Interviewer: The target is ribonuclease HI from Oscillospiraceae: MNAKAYVDGSYNAATRVYGAGAVLFLGGDDKPILLSQSGNHPAFVNSRNVAGEVMAAILVIEACKRIPGLGELTIYYDYAGIECWANGNWRANTILSREYREAVRSLPFKISFRKVKAHSGDLNNEKADRLAKEACGL

The starting nanobody, numbered sequentially along its chain, is: QVQLVESGGGLVQPGGSLRLSCVASGFTSILASMNWFRQAPGKEREFVAGVDIFGTKTYYADSVKGRFTVSRDDAKNTVYLQMNSLKPEDTGVYYCKRYEFVSSRDLWGQGTQVTVSS

Backbone model:
Amino acid sequence: MNAKAYVDGSYNAATRVYGAGAVLFLGGDDKPILLSQSGNHPAFVNSRNVAGEVMAAILVIEACKRIPGLGELTIYYDYAGIECWANGNWRANTILSREYREAVRSLPFKISFRKVKAHSGDLNNEKADRLAKEACGL
Amino acid sequence: QVQLVESGGGLVQPGGSLRLSCVASGFTSILASMNWFRQAPGKEREFVAGVDIFGTKTYYADSVKGRFTVSRDDAKNTVYLQMNSLKPEDTGVYYCKRYEFVSSRDLWGQGTQVTVSS
């Protein structure tokens, strides 16, 4: 079975809270699993909406680790670091980016990445964006 | 070397309160969940309460909702379990479990005894 997920992040500057939003599809199922969460950890919060998008990718990865027999996860992302930290094209300079890169390298399934331009009309990316904004109170 | 040390257990009357602590040391990853489990004599270890790997979402077993509160203090690398309105069925050894995202490893403390008895 393969999975695909759309991830996005947001940041509420008034409260200094980042929000994570994800839309996860399993196999050929057209009904997604919706994931969202907020955070304010001091080590991550200065990465603003990027912290949210990385958090969304981590939520998807954790959900996928619990799926027996998962072959491949494809992550559709907006922020280039989601792929570039994972494949080593970008130096991981923050605690968050280093932890993310290390985790991606040790997965029990194959992972691949597809960039989606934010606000391009992709309905799943827009839903992930909305989930991220709602998670951080926007 | 990651270590987890639980403390705060003891003997308490029904209706009483206890506050458990689990101190983590030697870890290099901060994306980690911290969970409380308990084990009564002759039973399997069961989930009680926990905090997710981001430290913002908490979870509770149905049997403790409204009575127990889990919290985290990142500055002290400590997770707490505030147990109120204790009942005899809450008796057991309470264990702290740490799950680290990077390694996907579970680490267990040695446990602290909680006894709720008249």
């Amino acid at each position: 079975m393969n999975a695909k997920a759309y991830v996005d992040g947001s940041y509420n500057a008034a409260t200094r809270v980042y929000g994570a939003g994800a839309v996860l599809f399993l196999g050929g199922d057209d009904k997604p699993i919706l994931l969202s969460q907020s955070g304010n950890h001091p080590a991550f919060v200065n990465s603003r909406n990027v912290a949210g998008e990385v958090m969304a990718a981590i939520l998807v990865i954790e959900a996928c680790k619990r799926i027996p027999g998962l072959g491949e996860l494809t992550i559709y992302y907006d922020y280039a670091g989601i792929e570039c930290w994972a494949n080593g094209n970008w130096r991981a300079n923050t605690i968050l980016s280093r932890e993310y890169r290390e985790a991606v390298r040790s997965l029990p399934f194959k992972i691949s990445f597809r960039k989606v331009k934010a606000h391009s009309g992709d309905l799943n990316n827009e839903k992930a964006d909305r989930l991220a904004k709602e998670a951080c109170g926007l | 070397q990651v270590q987890l040390v639980e403390s705060g257990g003891g003997l308490v009357q029904p209706g009483g309160s206890l506050r458990l602590s689990c101190v983590a040391s030697g870890f290099t990853s901060i994306l980690a969940s911290m969970n409380w489990f308990r084990q009564a004599p002759g039973k399997e270890r069961e989930f009680v309460a926990g905090v997710d790997i981001f430290g913002t979402k908490t979870y509770y077993a149905d049997s403790v909702k409204g009575r127990f509160t889990v919290s985290r203090d990142d500055a002290k690398n400590t997770v707490y379990l505030q147990m109120n309105s204790l009942k005899p069925e809450d008796t057991g050894v309470y264990y702290c479990k740490r799950y680290e995202f990077v390694s996907s490893r579970d680490l267990w403390g040695q446990g602290t005894q909680v006894t709720v008895s008249s």

How does it sit?

Designer: Its CDR1 lies against target Phe44 and Glu99. CDR2 hydrogen-bonds to the strand residues Gln37 and Ser38 and sets Phe54 on a hydrophobic helical patch, while CDR3 reaches target Glu62 and Lys65. Every verdict on binding here is computed from predicted structures, and nothing is measured.

Interviewer: The opening round changes Ser29 to Thr in CDR1, and Phe54 to Trp and Gly55 to Val in CDR2. Ser29 hydrogen-bonds to target Glu99, Phe54 touches Met55, Ile58 and Leu59, and Gly55 has no steady partner.

Designer: This ranks better and becomes the current lead. The pose shifts, with Thr29 and Trp54 keeping those contacts. Trp54 adds a backbone hydrogen bond to target Tyr18, Val55 meets Gln37, Ser38 and Met55, and binder Thr56 pairs backbones with Ser38. More buried surface may help, but no substitution is isolated.

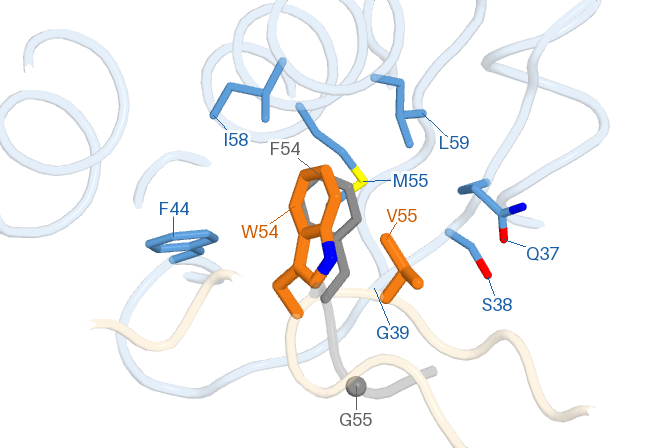
Phe54 to Trp and Gly55 to Val near target Gln37, Met55 and Leu59, with old side chains gray, new ones orange and target residues blue. Throughout, dashed lines are the polar contacts of just the one model drawn; the description keeps to bonds found in a majority of the models.

Interviewer: What about Thr29 to Arg, where threonine hydrogen-bonds to target Glu99?

Designer: The ranking is essentially unchanged, so threonine stays. Arginine forms a salt bridge with target Glu102 instead, perhaps an even trade.

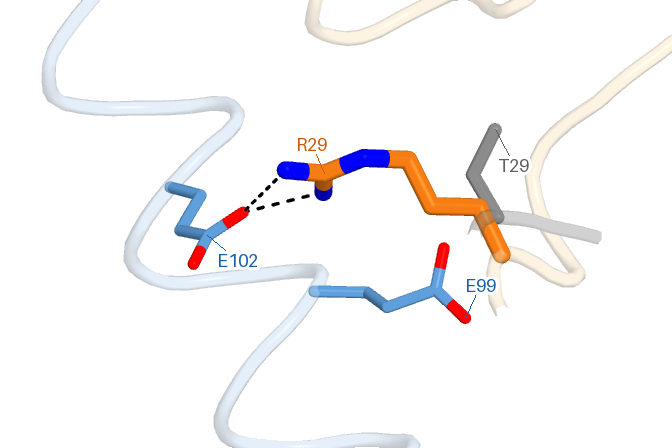
Thr29 to Arg with target Glu99 and Glu102.

Interviewer: And Ile30 to Ser in CDR1? Isoleucine touches target His41 and Phe44, and its backbone bonds to Glu99.

Designer: It ranks lower. Serine keeps the same partners, so they don't explain it, though a small polar side chain probably covers those rings less well.

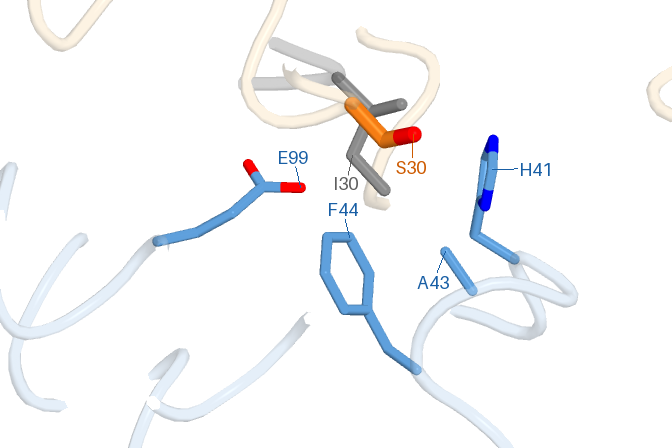
Ile30 to Ser with target His41, Phe44 and Glu99.

Interviewer: Next is Thr56 to Pro in CDR2. Threonine rests on target Ser38 and Gly39, hydrogen-bonding to Ser38 through backbone and side chain.

Designer: Predicted affinity falls sharply, and no reliable pose emerges. Proline lacks a backbone NH, which likely disrupts pairing with the strand.

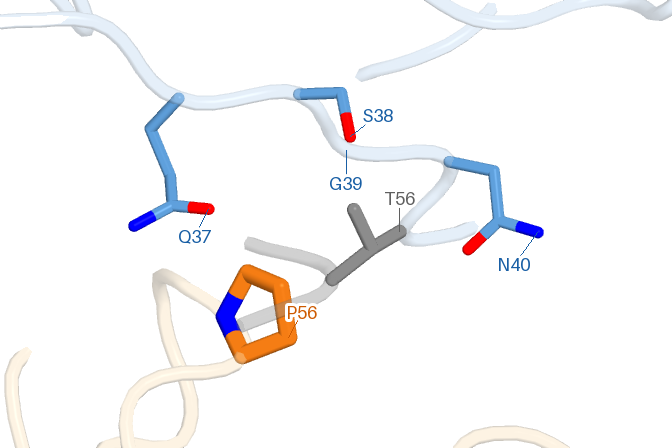
Thr56 to Pro with target Gln37 to Asn40.

Interviewer: Suppose we combine Leu31 to Asp in CDR1, Thr56 to Arg, and Val102 to Thr in CDR3. Leu31 touches target Phe44, Ile58 and Glu99, Thr56 holds Ser38, and Val102 contacts Lys65 and Ala103.

Designer: That ranks far worse, with the placement uncertain. Aspartate near a hydrophobic patch and a glutamate is one suspect among the three.

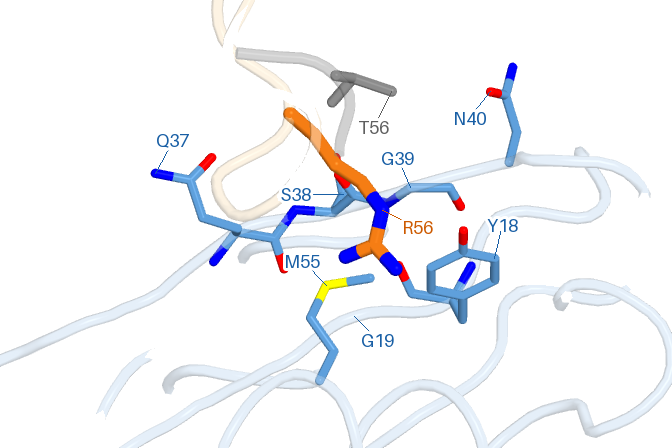
Thr56 to Arg, laid onto the earlier pose, with target Tyr18, Ser38 and Met55.

Interviewer: Then come Lys57 to Arg in CDR2 and Val102 to Ala. Lysine lies on target Gln37; valine touches Ala103 and bonds through its backbone to Lys65.

Designer: The pair is predicted to improve binding, and both carry forward. Arg57 stays on Gln37, while Ala102 moves to target Glu102. These contacts don't reveal which substitution helps.

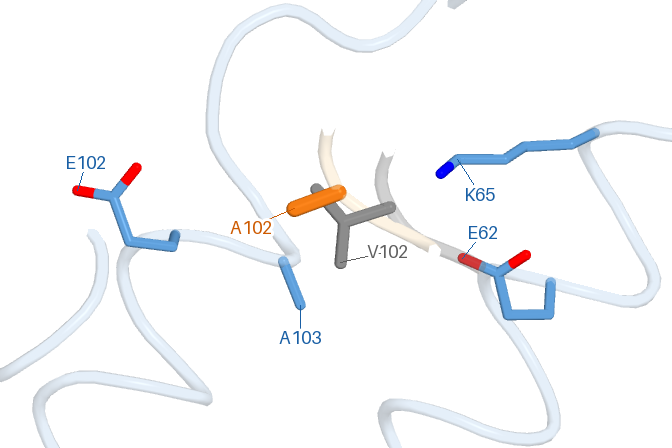
Val102 to Ala with target Lys65, Glu102 and Ala103.

Interviewer: How about Leu31 to Gln with Val55 to His? Leucine touches target Ile58 and Glu99, valine Gln37 and Ser38.

Designer: They rank much lower, without a dependable pose. Both replace aliphatic side chains with more polar ones, and either might spoil the packing.

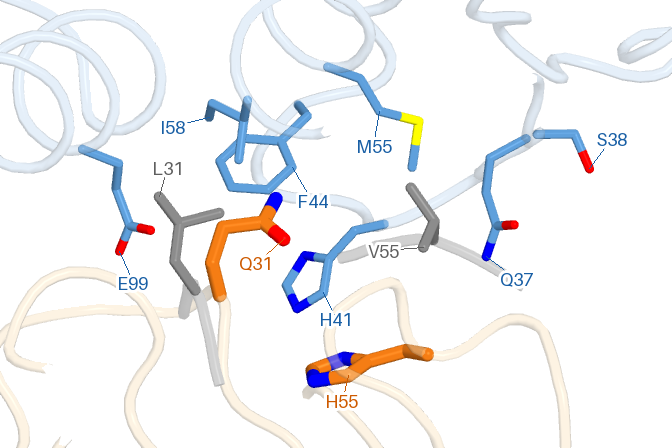
Leu31 to Gln and Val55 to His with target Gln37, Ser38, Ile58 and Glu99.

Interviewer: Take Phe101 to Asn in CDR3. The ring lies on target Glu62, and the backbone bonds to Lys65.

Designer: This is predicted to impair binding severely. Asparagine still touches Glu62, but the Lys65 bond disappears. The broad ring probably helps seat the loop against the helix.

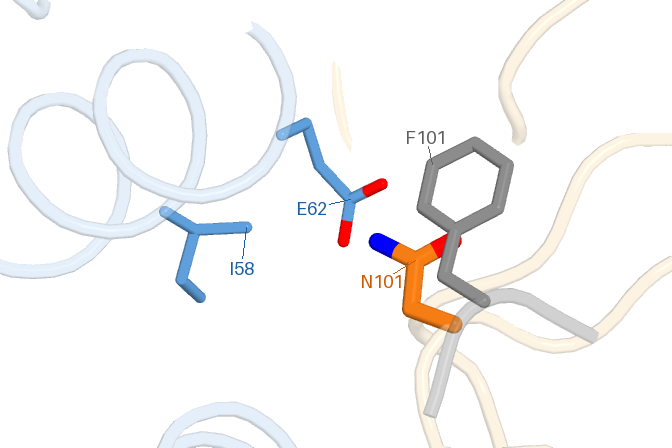
Phe101 to Asn with target Ile58 and Glu62.

Interviewer: Another round combines Ile30 to Arg, Leu31 to Arg and Thr56 to Ser. They currently cover target His41 and Phe44, Ile58 and Glu99, and Ser38, respectively.

Designer: The variant ranks far lower and finds no convincing position. Two long, charged side chains may fit poorly on that partly hydrophobic surface, though serine could contribute.

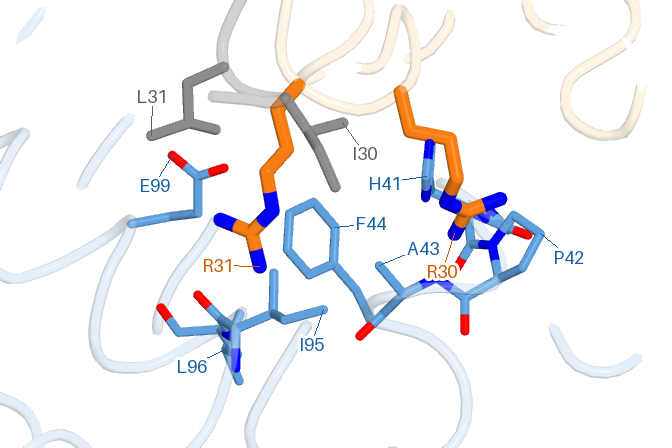
Ile30 to Arg and Leu31 to Arg, laid onto the earlier pose, with target His41, Phe44 and Glu99.

Interviewer: What of Thr56 to Leu? Threonine's hydroxyl and backbone both bond to target Ser38.

Designer: Predicted affinity rises, making this the current lead. Leucine keeps the backbone pairing and spreads over target Ser38, Gly39 and Asn40, while binder Arg57 gains a salt bridge with target Glu62. These gains apparently outweigh the lost hydroxyl.

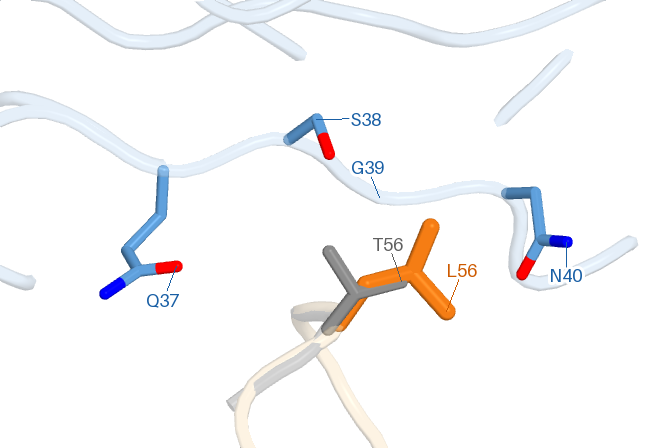
Thr56 to Leu with target Gln37 to Asn40.

Interviewer: Now Thr29 to Ser, Val55 to Gly and Arg57 to Lys. Thr29 bonds to target Glu99, Val55 touches Gln37, Ser38 and Met55, and Arg57 contacts Gln37 and Glu62.

Designer: Together they rank much worse. Ser29 keeps its bond, but Gly55 has no lasting contact and Lys57 only grazes Gln37. The backbone bonds to target Tyr18 and Ser38 also go, suggesting that CDR2 loosens.

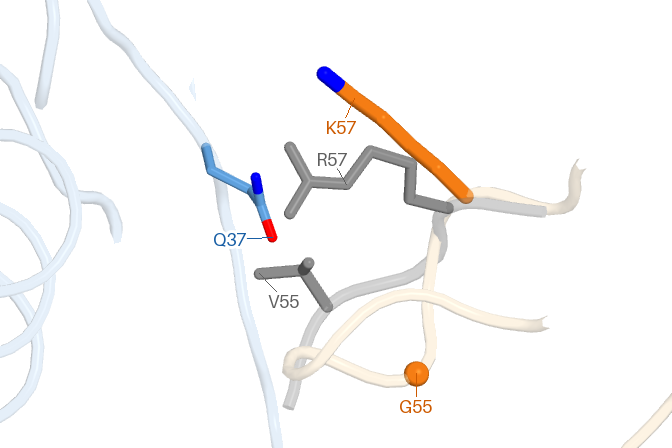
Val55 to Gly and Arg57 to Lys by target Gln37, with the old binder laid onto the new pose.

Interviewer: And Ile53 to Asn in CDR2, with Arg57 to His? Isoleucine only brushes target His41; arginine holds Gln37 and Glu62.

Designer: There is a steep fall in predicted affinity. Asn53 remains marginal, His57 loses the salt bridge, and binder Leu31 and Trp54 leave target Ile58. Shorter, mostly neutral histidine may be responsible, but Asn53 could alter the loop.

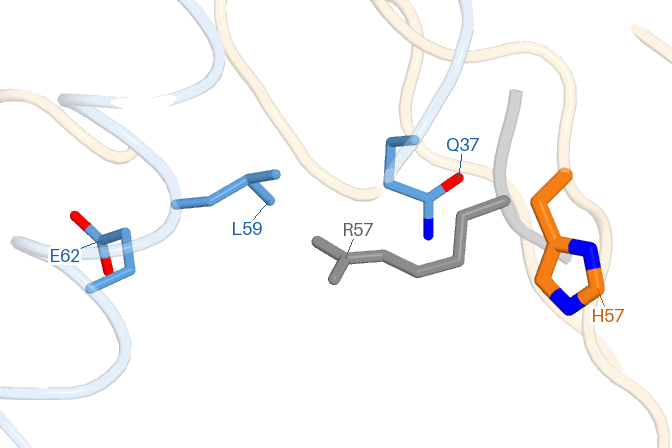
Arg57 to His with target Gln37, Leu59 and Glu62.

Interviewer: Consider Arg57 to Tyr, with Ala102 to Met and Ser104 to Gln in CDR3. Arginine pairs with target Glu62, alanine touches Glu102, and serine skims Lys65.

Designer: It ranks far below the current lead. The salt bridge goes, Met102 shifts to target Ala103, and Gln104 finds no stable partner. Binder Phe101 loses packing on target Ile58, Ile61 and Lys65, so CDR3 may be displaced.

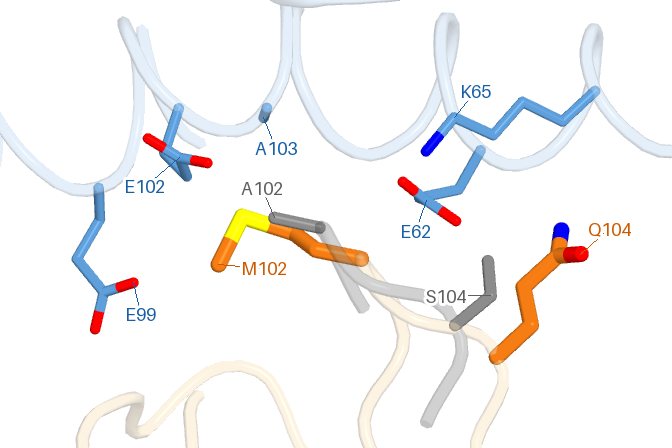
Ala102 to Met and Ser104 to Gln with target Lys65, Glu102 and Ala103.

Interviewer: What happens with Leu31 to Lys, Val55 to Lys and Leu56 to Ser? Leu31 touches target Ile58 and Glu99; the other two cover Gln37 to Asn40 and Met55.

Designer: The prediction is greatly impaired binding, with no trustworthy pose. Removing three hydrophobic side chains together plausibly costs too much packing.

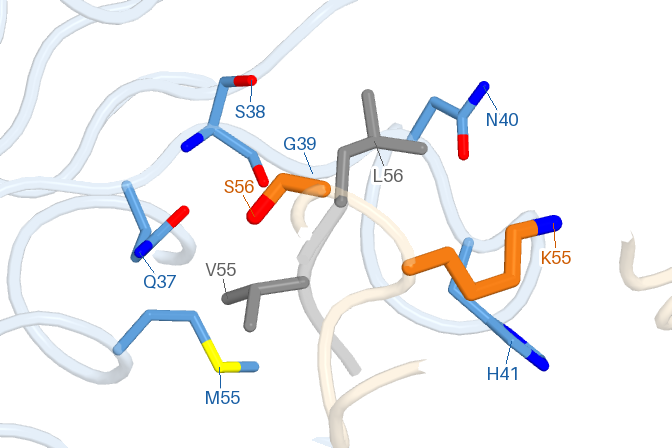
Leu56 to Ser and Val55 to Lys, laid onto the earlier pose, with target Ser38, Asn40 and Met55.

Interviewer: Then Thr29 to Tyr, Arg57 to Tyr and Phe101 to Asn? Thr29 bonds to target Glu99, Arg57 to Glu62, and Phe101 now covers Ile58, Ile61, Glu62, Lys65 and Ala103.

Designer: This ranks far worse, and its placement is unresolved. Asn101 alone is very costly in an earlier round, so it may suffice here.

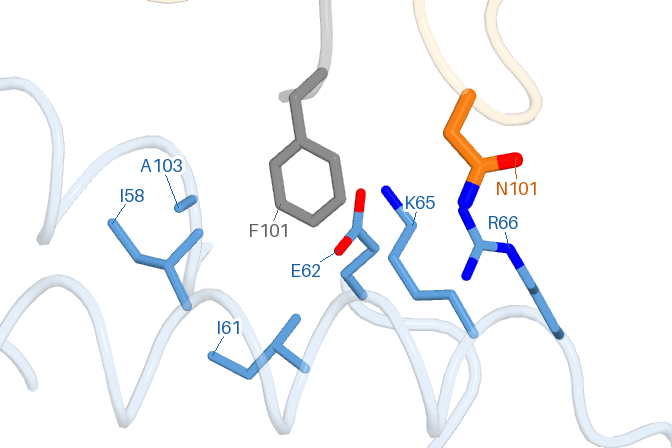
Phe101 to Asn, laid onto the earlier pose, with target Ile58, Ile61 and Lys65.

Interviewer: How do Thr29 to Ala, Leu56 to Thr and Phe101 to Ser fare? They currently contact target Glu99, Ser38 to Asn40, and the helical patch around Ile61, respectively.

Designer: Predicted affinity falls a long way, leaving no credible pose. Earlier leads tolerate Thr56, so I suspect the missing ring more, although Ala29 also gives up a hydroxyl.

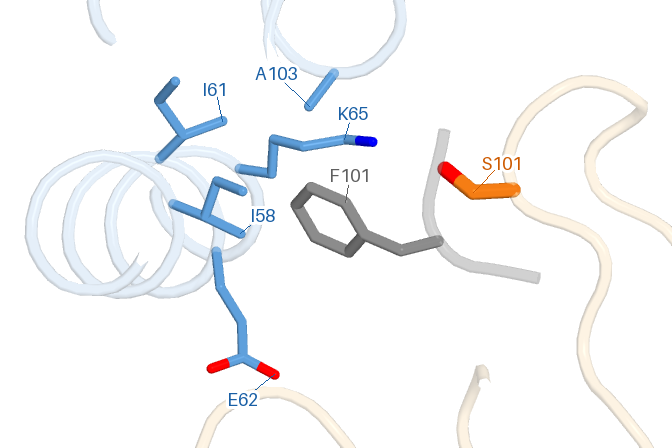
Phe101 to Ser, laid onto the earlier pose, with target Ile58, Ile61 and Ala103.

Interviewer: And Arg57 to Pro with Ala102 to Val? Arginine contacts target Gln37 and Glu62, alanine Glu102.

Designer: The pair ranks much lower. Pro57 keeps Gln37 without the salt bridge, Val102 moves to target Ala103, and binder Phe101 again loses much of its packing. Methionine at 102 accompanies the same shift, hinting at crowding, but both variants also lack Arg57.

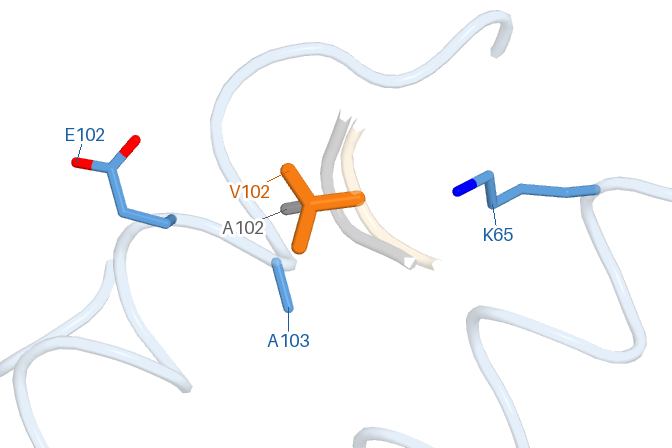
Ala102 to Val with target Lys65, Glu102 and Ala103.

Interviewer: Which design comes out best?

Designer: The lead from round ten ranks far better than the start, with a confidently predicted interface. It carries Thr29, Trp54, Val55, Leu56, Arg57 and Ala102: QVQLVESGGGLVQPGGSLRLSCVASGFTTILASMNWFRQAPGKEREFVAGVDIWVLRTYYADSVKGRFTVSRDDAKNTVYLQMNSLKPEDTGVYYCKRYEFASSRDLWGQGTQVTVSS

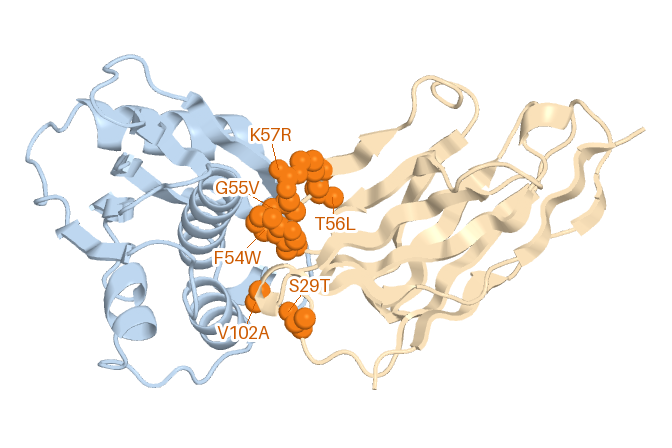
The final complex, target pale blue and binder pale orange, with side chains that differ from the start as orange spheres.

Interviewer: So what does this target want?

Designer: The predictions favor hydrophobic coverage: binder Trp54 on target Met55, Ile58 and Leu59, Phe101 around Ile61 and Glu62, and Ile30 and Leu31 on Phe44 and Ile58. Along the target strand, they favor Val55 and Leu56, with backbone pairing to Ser38 intact. Arg57 reaching target Glu62 and a small residue at binder 102 also seem preferred, though neither is tested alone. Position 29 accepts threonine or arginine.

They disfavor proline at 56, serine at 30 and small polar residues at 101. On evidence from combined substitutions only, also avoid polar or charged side chains at 31 and 55.